# Swapping side chains on a nanobody against an HNH endonuclease

Our target is an HNH endonuclease from Bacillales, possibly just one domain of it.

Target sequence: MSNLTKETFTKCINLLKQVAKQNELSELVISSKDVHKLVGGYPGKDHRMPVCCDAMYDAMSDKDEILEKPPKDKGASLKIKYYL

Starting nanobody, numbered sequentially along the chain: QVQLVESGGGLVQPGGSLRLSCAASGFTLIVAILYWVRQAPGKGPEWLSHMNLFEGPTKYTDSVKGRFTISRDNAKNTLYLQMNSLKPDDTAVYYCVAEIFLRGATDYWGQGTQVTVSS

The predicted pose of the binder on its target:
Amino acid sequence: MSNLTKETFTKCINLLKQVAKQNELSELVISSKDVHKLVGGYPGKDHRMPVCCDAMYDAMSDKDEILEKPPKDKGASLKIKYYL
Amino acid sequence: QVQLVESGGGLVQPGGSLRLSCAASGFTLIVAILYWVRQAPGKGPEWLSHMNLFEGPTKYTDSVKGRFTISRDNAKNTLYLQMNSLKPDDTAVYYCVAEIFLRGATDYWGQGTQVTVSS
């Protein structure tokens, strides 16, 4: 049971945005499944996918787009486009 | 461009040790899932171990558990595989693989380094 906290998922998302911007990408498109996989603990019985999704929603600005929304809002299929 | 270059392979006697290195360029290791994979003659690829962003739980396939250790040095942008108590069955080409999540999940493979364990 390590760092499956909203803070950890947020750090992951911010690092991804930073690296994408440094590589001169205009956008970052990523799923909650991939964010959780990169942080660790997914797939697995003790995953924290709702916490990961909360971090992803909180990281959105007004111009960002939800490309795919899971049936319960906080599932592994959440996909967001972040404009950089 | 993304590149992964393995080194440190060679010929070693049974019971010996080797340390493989994987130098990464074109990306920082901290935004990738990093893997060591080996392929022995006549066998399919065997995924040995991996590292996530925050060095979460490290799991090893049973064939190498207790003998091999994956690690990384973020300052040198380099992944390592320490291999101890080597056996002839460890003879294979060893690959570094990075799963990078900037343009969708994309796998990048190094060229591989040969490890031969023989008397």

Every structure and every effect on binding that we discuss is a computer prediction, not a measurement.

## 1. P57L

We begin in the binder's CDR2, where P57 has no lasting contact with the target. P57L: predicted binding holds steady versus the parent, our name for the best design so far. The leucine reaches target G40, but a glycine offers little surface to bury, which may be why nothing is gained. We keep the proline.

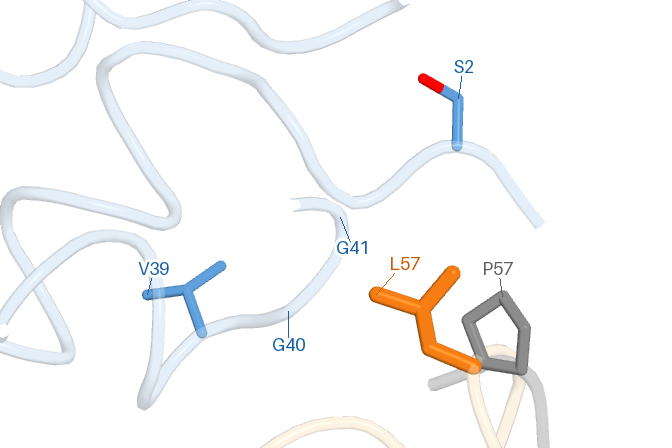
P57L near target S2, V39, G40 and G41, with the old side chain gray, the new one orange and the target's residues blue. In every panel, a dashed line is a polar contact in that particular model; only those that persist from model to model count as bonds in the text.

## 2. I30E

Over in CDR1, the binder's I30 rests against target L15. Predicted engagement of the target by the I30E variant intensifies. The glutamate only grazes target L15 and L38, so the contacts don't explain the gain, though a charged group may suit a partly exposed spot. This candidate becomes the parent.

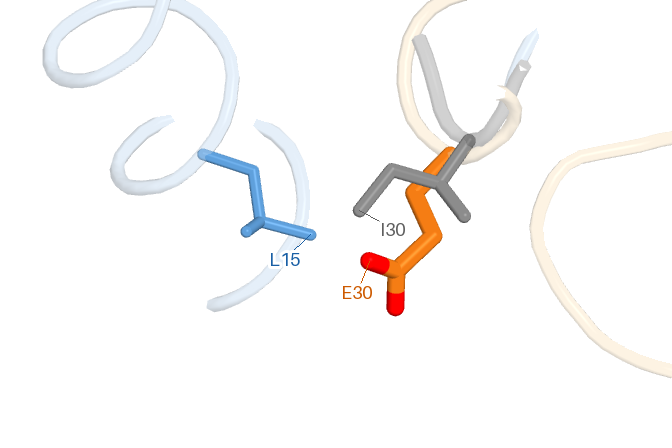
I30E beside target L15.

## 3. G26L and G104K

Now we take two binder glycines together. G26, in CDR1, brushes target N23, while G104, in CDR3, has no regular partner. With G26L and G104K, predicted affinity increases. Neither new side chain settles on the target, but binder L102 picks up target L16, and binder R103 lets go of target L25. Replacing glycines may restrict the loops helpfully, although we can't credit either swap alone. Both go forward.

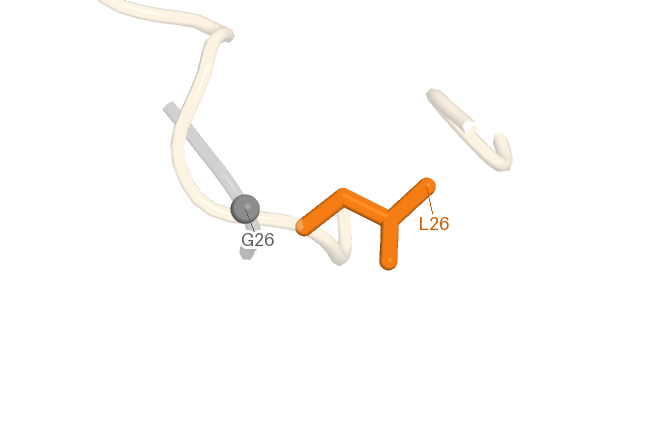
G26L, with no target residue close enough to be drawn.

## 4. A32L

The binder's A32, in CDR1, just skims target L38. Carrying A32L, the binder is predicted to bind far worse than the parent. No reliable bound arrangement emerges, so we have no new contacts to read. Perhaps a larger side chain here crowds the surrounding loops. The alanine stays.

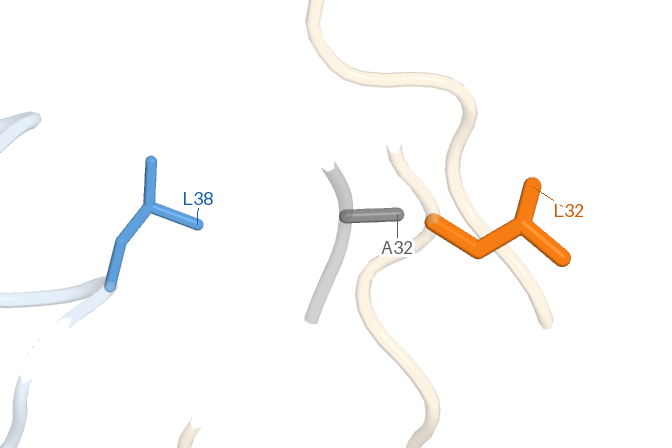
A32L beside target L38.

## 5. E99K and L102V

In CDR3, binder E99 forms a salt bridge with target K37, and binder L102 lies against target L16, V19 and A20. E99K with L102V: modelled binding deteriorates versus the parent. The valine keeps those partners, but the salt bridge is gone. Trading an attraction to K37 for a like charge is a plausible cause, though the shorter valine could contribute. We take neither swap.

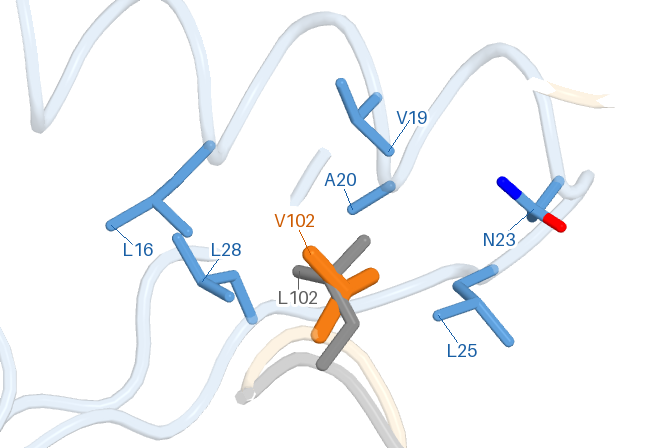
L102V among target L16, V19, A20, N23, L25 and L28.

## 6. F101Y and R103G

Staying in CDR3, binder F101 sits against target D34 and L38, and binder R103 hydrogen-bonds to target N23. With F101Y and R103G, computed engagement of the target grows stronger.

The tyrosine keeps the same partners, while the glycine merely brushes target L28 and V29. Binder L102 leaves target L16 and V19, and binder L53 leaves L15. Meanwhile CDR1 moves in, with T28 against target V19, and E30 and V31 against target L15. That reseating may be the benefit, but we can't assign it to one swap. This is our new parent.

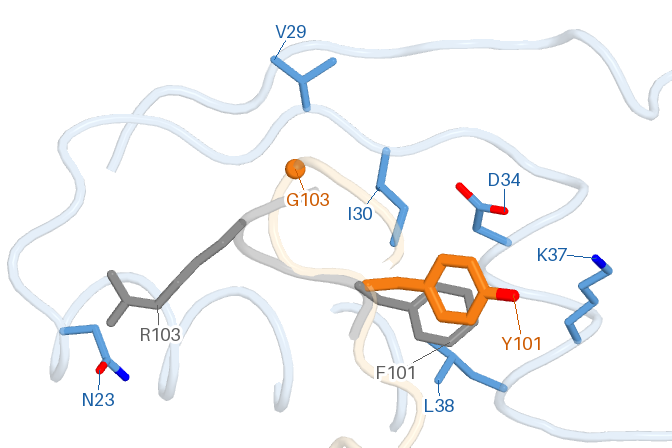
F101Y and R103G with target N23, V29, I30, D34, K37 and L38.

## 7. L26G and N52T

Binder L26 has no settled contact. Binder N52, in CDR2, hydrogen-bonds to the backbone of target K37 and lies against V39 and G40. In the event of L26G with N52T, affinity will probably fall sharply. The glycine grazes target V19 and N23, and the threonine retains only G40. Binder T28 also loses target V19. The missing bond to K37 is a suspect, but two things have changed, and we discard both.

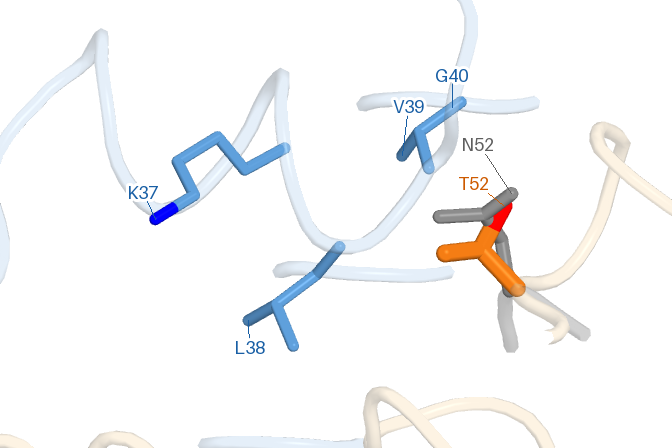
N52T beside target K37, L38, V39 and G40.

## 8. F54L

The ring of binder F54, in CDR2, leans on T8, K11 and C12 in a target helix. Carrying F54L, the binder is expected to bind much more weakly than the parent. The leucine lies instead against target N3, L4, T8 and V39, with a backbone hydrogen bond to V39. Binder T28 loses target V19, and binder L53 stops nestling against L38. The broad ring seems to hold the binder in position, so we keep it.

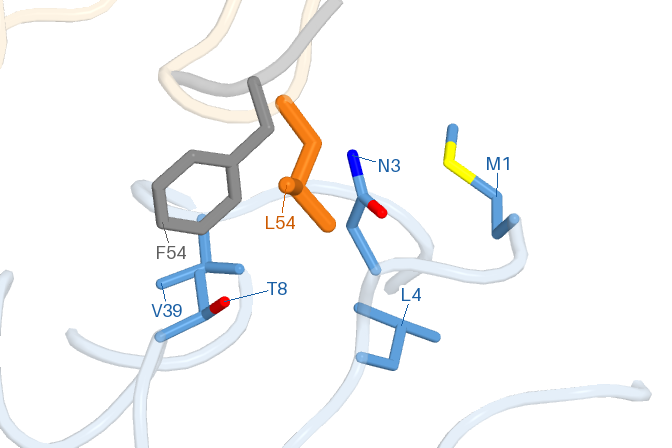
F54L, with the old binder laid onto the new pose, near target M1, N3, L4, T8 and V39.

## 9. N52T and L53M

Binder N52 bonds to the backbone of target K37, and its neighbour L53 both rests on target L38 and bonds to it backbone to backbone. N52T with L53M: predicted binding deteriorates steeply. The threonine bonds to target V39 instead, while the methionine keeps the backbone bond but turns to target C12. Binder E30 gains a salt bridge with target K11, yet binder T28 and V31 lose target V19 and L16, respectively. The gains apparently can't cover the losses, and the parent stands.

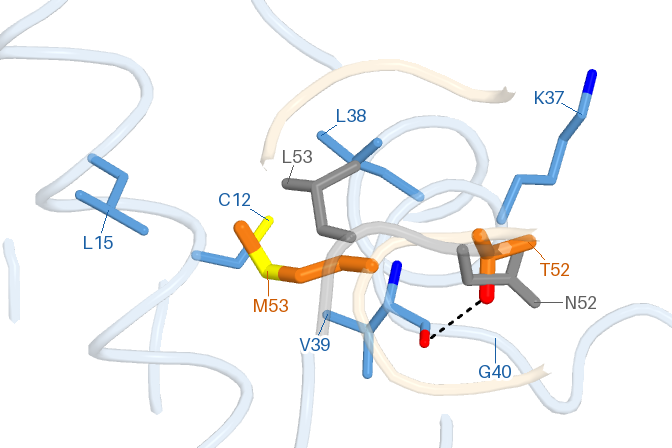
N52T and L53M with target C12, L15, K37, L38, V39 and G40.

## 10. N52Y and P57Y

Here we put tyrosines at binder N52, which bonds to target K37, and at P57, which has no steady partner. Predicted engagement by this double variant wanes dramatically. Y52 spreads over target K37 through G40, and Y57 reaches target N3, L4, G40 and G41, but the bond to K37 disappears. Extra contact seems a poor substitute for it, though either ring might also fit badly. Neither is kept.

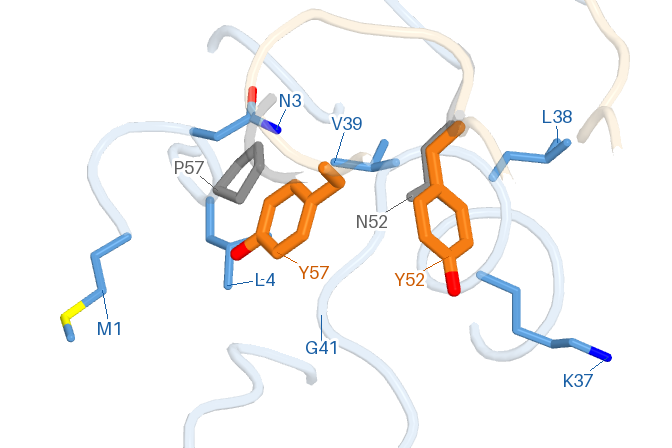
N52Y and P57Y with target M1, N3, L4, K37, L38, V39 and G41.

## 11. Y101F and A105P

Back in CDR3, binder Y101 touches target D34 and L38, while A105 stays clear of the target. With Y101F and A105P, affinity will probably stay put. The phenylalanine holds the same partners, and the proline just brushes D34. This suggests that the tyrosine's hydroxyl matters little, unless the two swaps offset each other. The parent is unchanged.

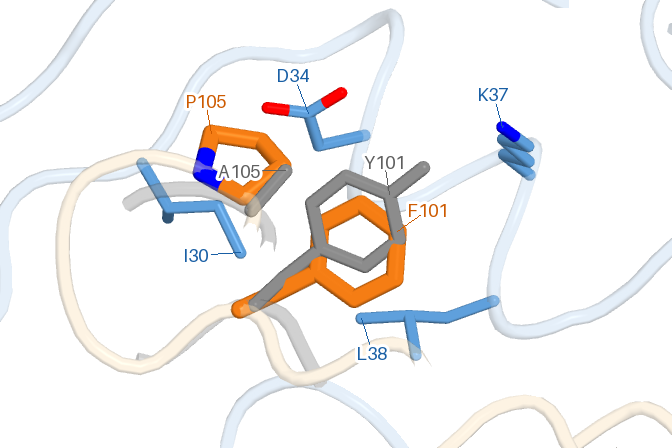
Y101F and A105P near target I30, D34, K37 and L38.

## 12. N52T and A105P

Again we start from binder N52, bonded to target K37, and the unengaged A105. Carrying N52T and A105P, the binder is modelled to bind far worse than the parent. The threonine touches target L38 without a hydrogen bond, the proline skims D34, and binder L53 no longer rests on L38. Since the proline was tolerated in candidate 11, suspicion leans toward the threonine. We drop both.

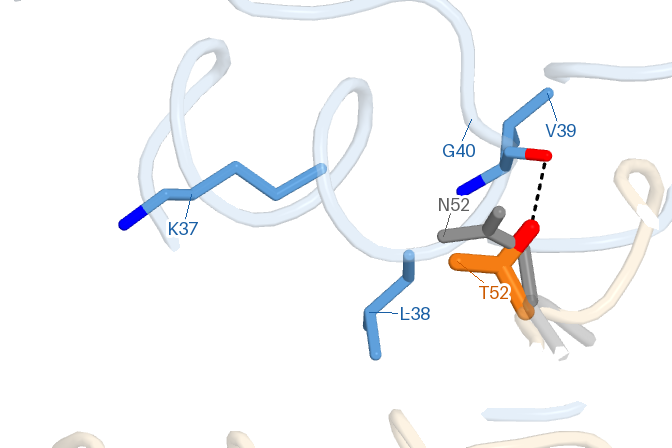
N52T next to target K37, L38, V39 and G40.

## 13. L53M and Y101F

Binder L53 and Y101 both lean on target L38, and Y101 also meets D34. L53M with Y101F: computed binding weakens versus the parent. The methionine keeps the backbone bond and spans target C12, L15 and L38, but the phenylalanine holds only D34, and binder N52 loses target V39. The fit around L38 may have loosened, though we can't say which swap is responsible. Neither goes forward.

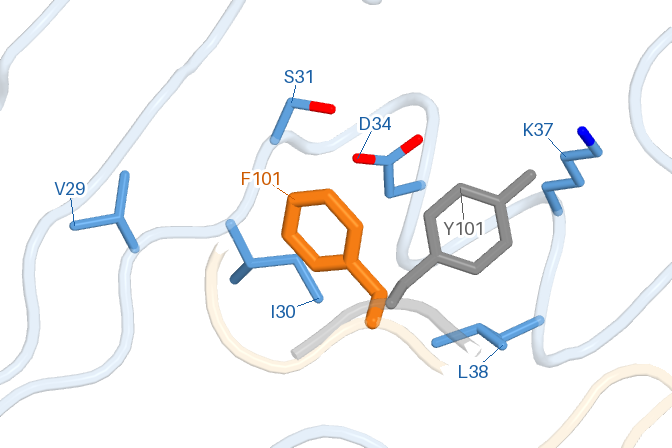
Y101F with target V29, I30, S31, D34, K37 and L38.

## 14. N52T

Now we change only binder N52, with its bond to target K37 and its contacts with V39 and G40. Predicted engagement by the N52T variant wanes. The threonine still touches V39 and G40, but it bonds to the backbone of V39 instead of K37. So this swap is costly by itself, though less so than the pairs containing it. Asparagine's longer amide probably reaches a partner that threonine's hydroxyl cannot, and we keep N52.

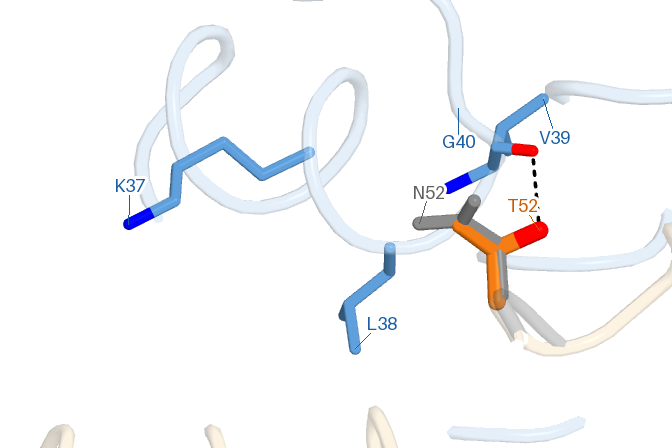
N52T alone, beside target K37, L38, V39 and G40.

## 15. F54D and Y101F

Consider two binder rings, F54 on target T8, K11 and C12, and Y101 on target D34 and L38. In the event of F54D with Y101F, affinity will probably plunge. F101 keeps its partners, but the aspartate leaves the helix for target S2 and a backbone bond with V39. As with F54L, binder T28 and L53 lose their packing against target V19 and L38, which points toward the missing ring at 54. We stay with the parent.

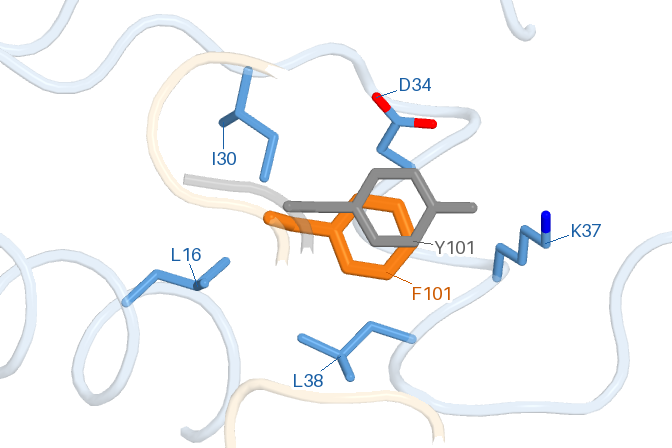
Y101F near target L16, I30, D34, K37 and L38.

## 16. F54D and G56E

This candidate places acids at binder F54, which covers target T8, K11 and C12, and at G56, which has no regular contact. Carrying F54D and G56E, the binder is predicted to bind much worse than the parent. The aspartate touches target S2 and bonds to the backbones of N3 and V39, while the glutamate grazes M1. Binder E30 gains a salt bridge with target K11, but binder T28 and L53 slip as before. Polar bonds don't appear to replace the ring, and both swaps are set aside.

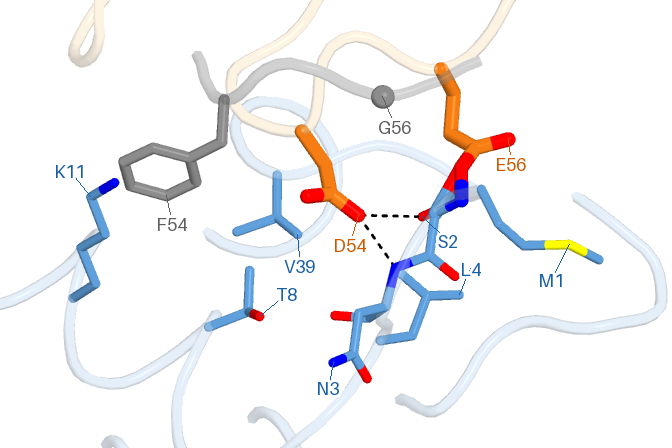
F54D and G56E with target M1, S2, N3, L4, T8, K11 and V39.

## 17. A32M and L53M

Binder A32 has no lasting contact in this parent, while L53 rests on and bonds to target L38. A32M with L53M: expected binding declines. M32 only brushes L38, and M53 covers target C12, L15 and L38 with the backbone bond intact. Binder L102 regains target L16 and V19, while binder N52 loses target V39. The contacts don't clearly explain the decline, though crowding near L38 is possible. We keep neither methionine.

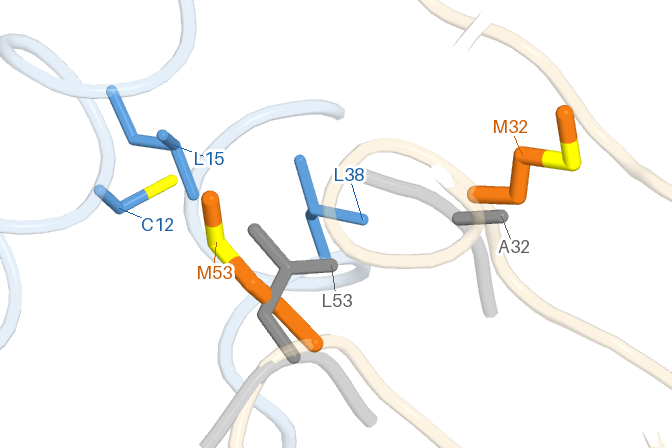
L53M and A32M with target C12, L15 and L38.

## What this target wants

Our best design is candidate 6, carrying G26L, I30E, F101Y, R103G and G104K. It is predicted to bind far better than the starting nanobody, and its modelled interface is a confident one.

Final sequence: QVQLVESGGGLVQPGGSLRLSCAASLFTLEVAILYWVRQAPGKGPEWLSHMNLFEGPTKYTDSVKGRFTISRDNAKNTLYLQMNSLKPDDTAVYYCVAEIYLGKATDYWGQGTQVTVSS

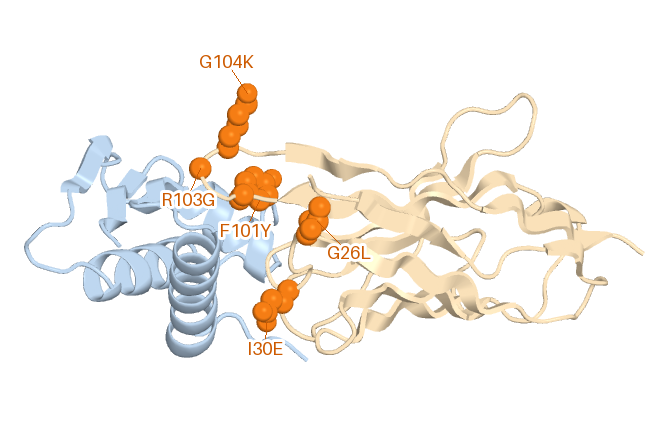
The whole final complex, with the target pale blue, the binder pale orange and the side chains that differ from the start as orange spheres.

So what do the predictions favor? In the binder's CDR2, they favor asparagine at 52, bonding to the backbone of target K37, and phenylalanine at 54, lying across target T8, K11 and C12. Between them they favor leucine at 53, against target L38, although methionine was only ever tried alongside other swaps.

In CDR1, binder T28 and V31 cover the hydrophobic patch of target L15, L16 and V19, and binder I33 meets target K37 and L38. Glutamate is preferred to isoleucine at 30, and alanine to anything larger tried at 32. In CDR3, the predictions favor an aromatic ring at 101, against target D34 and L38. Positions 26, 103 and 104 changed only in pairs, so their separate value is unknown.

The predictions argue against replacing N52 or F54, adding bulk at 32, and, more tentatively, putting a positive charge at 99 near target K37. Nor do they reward contact for its own sake: the candidates that give up the ring at 54 and reach toward the target's N-terminus all fare much worse.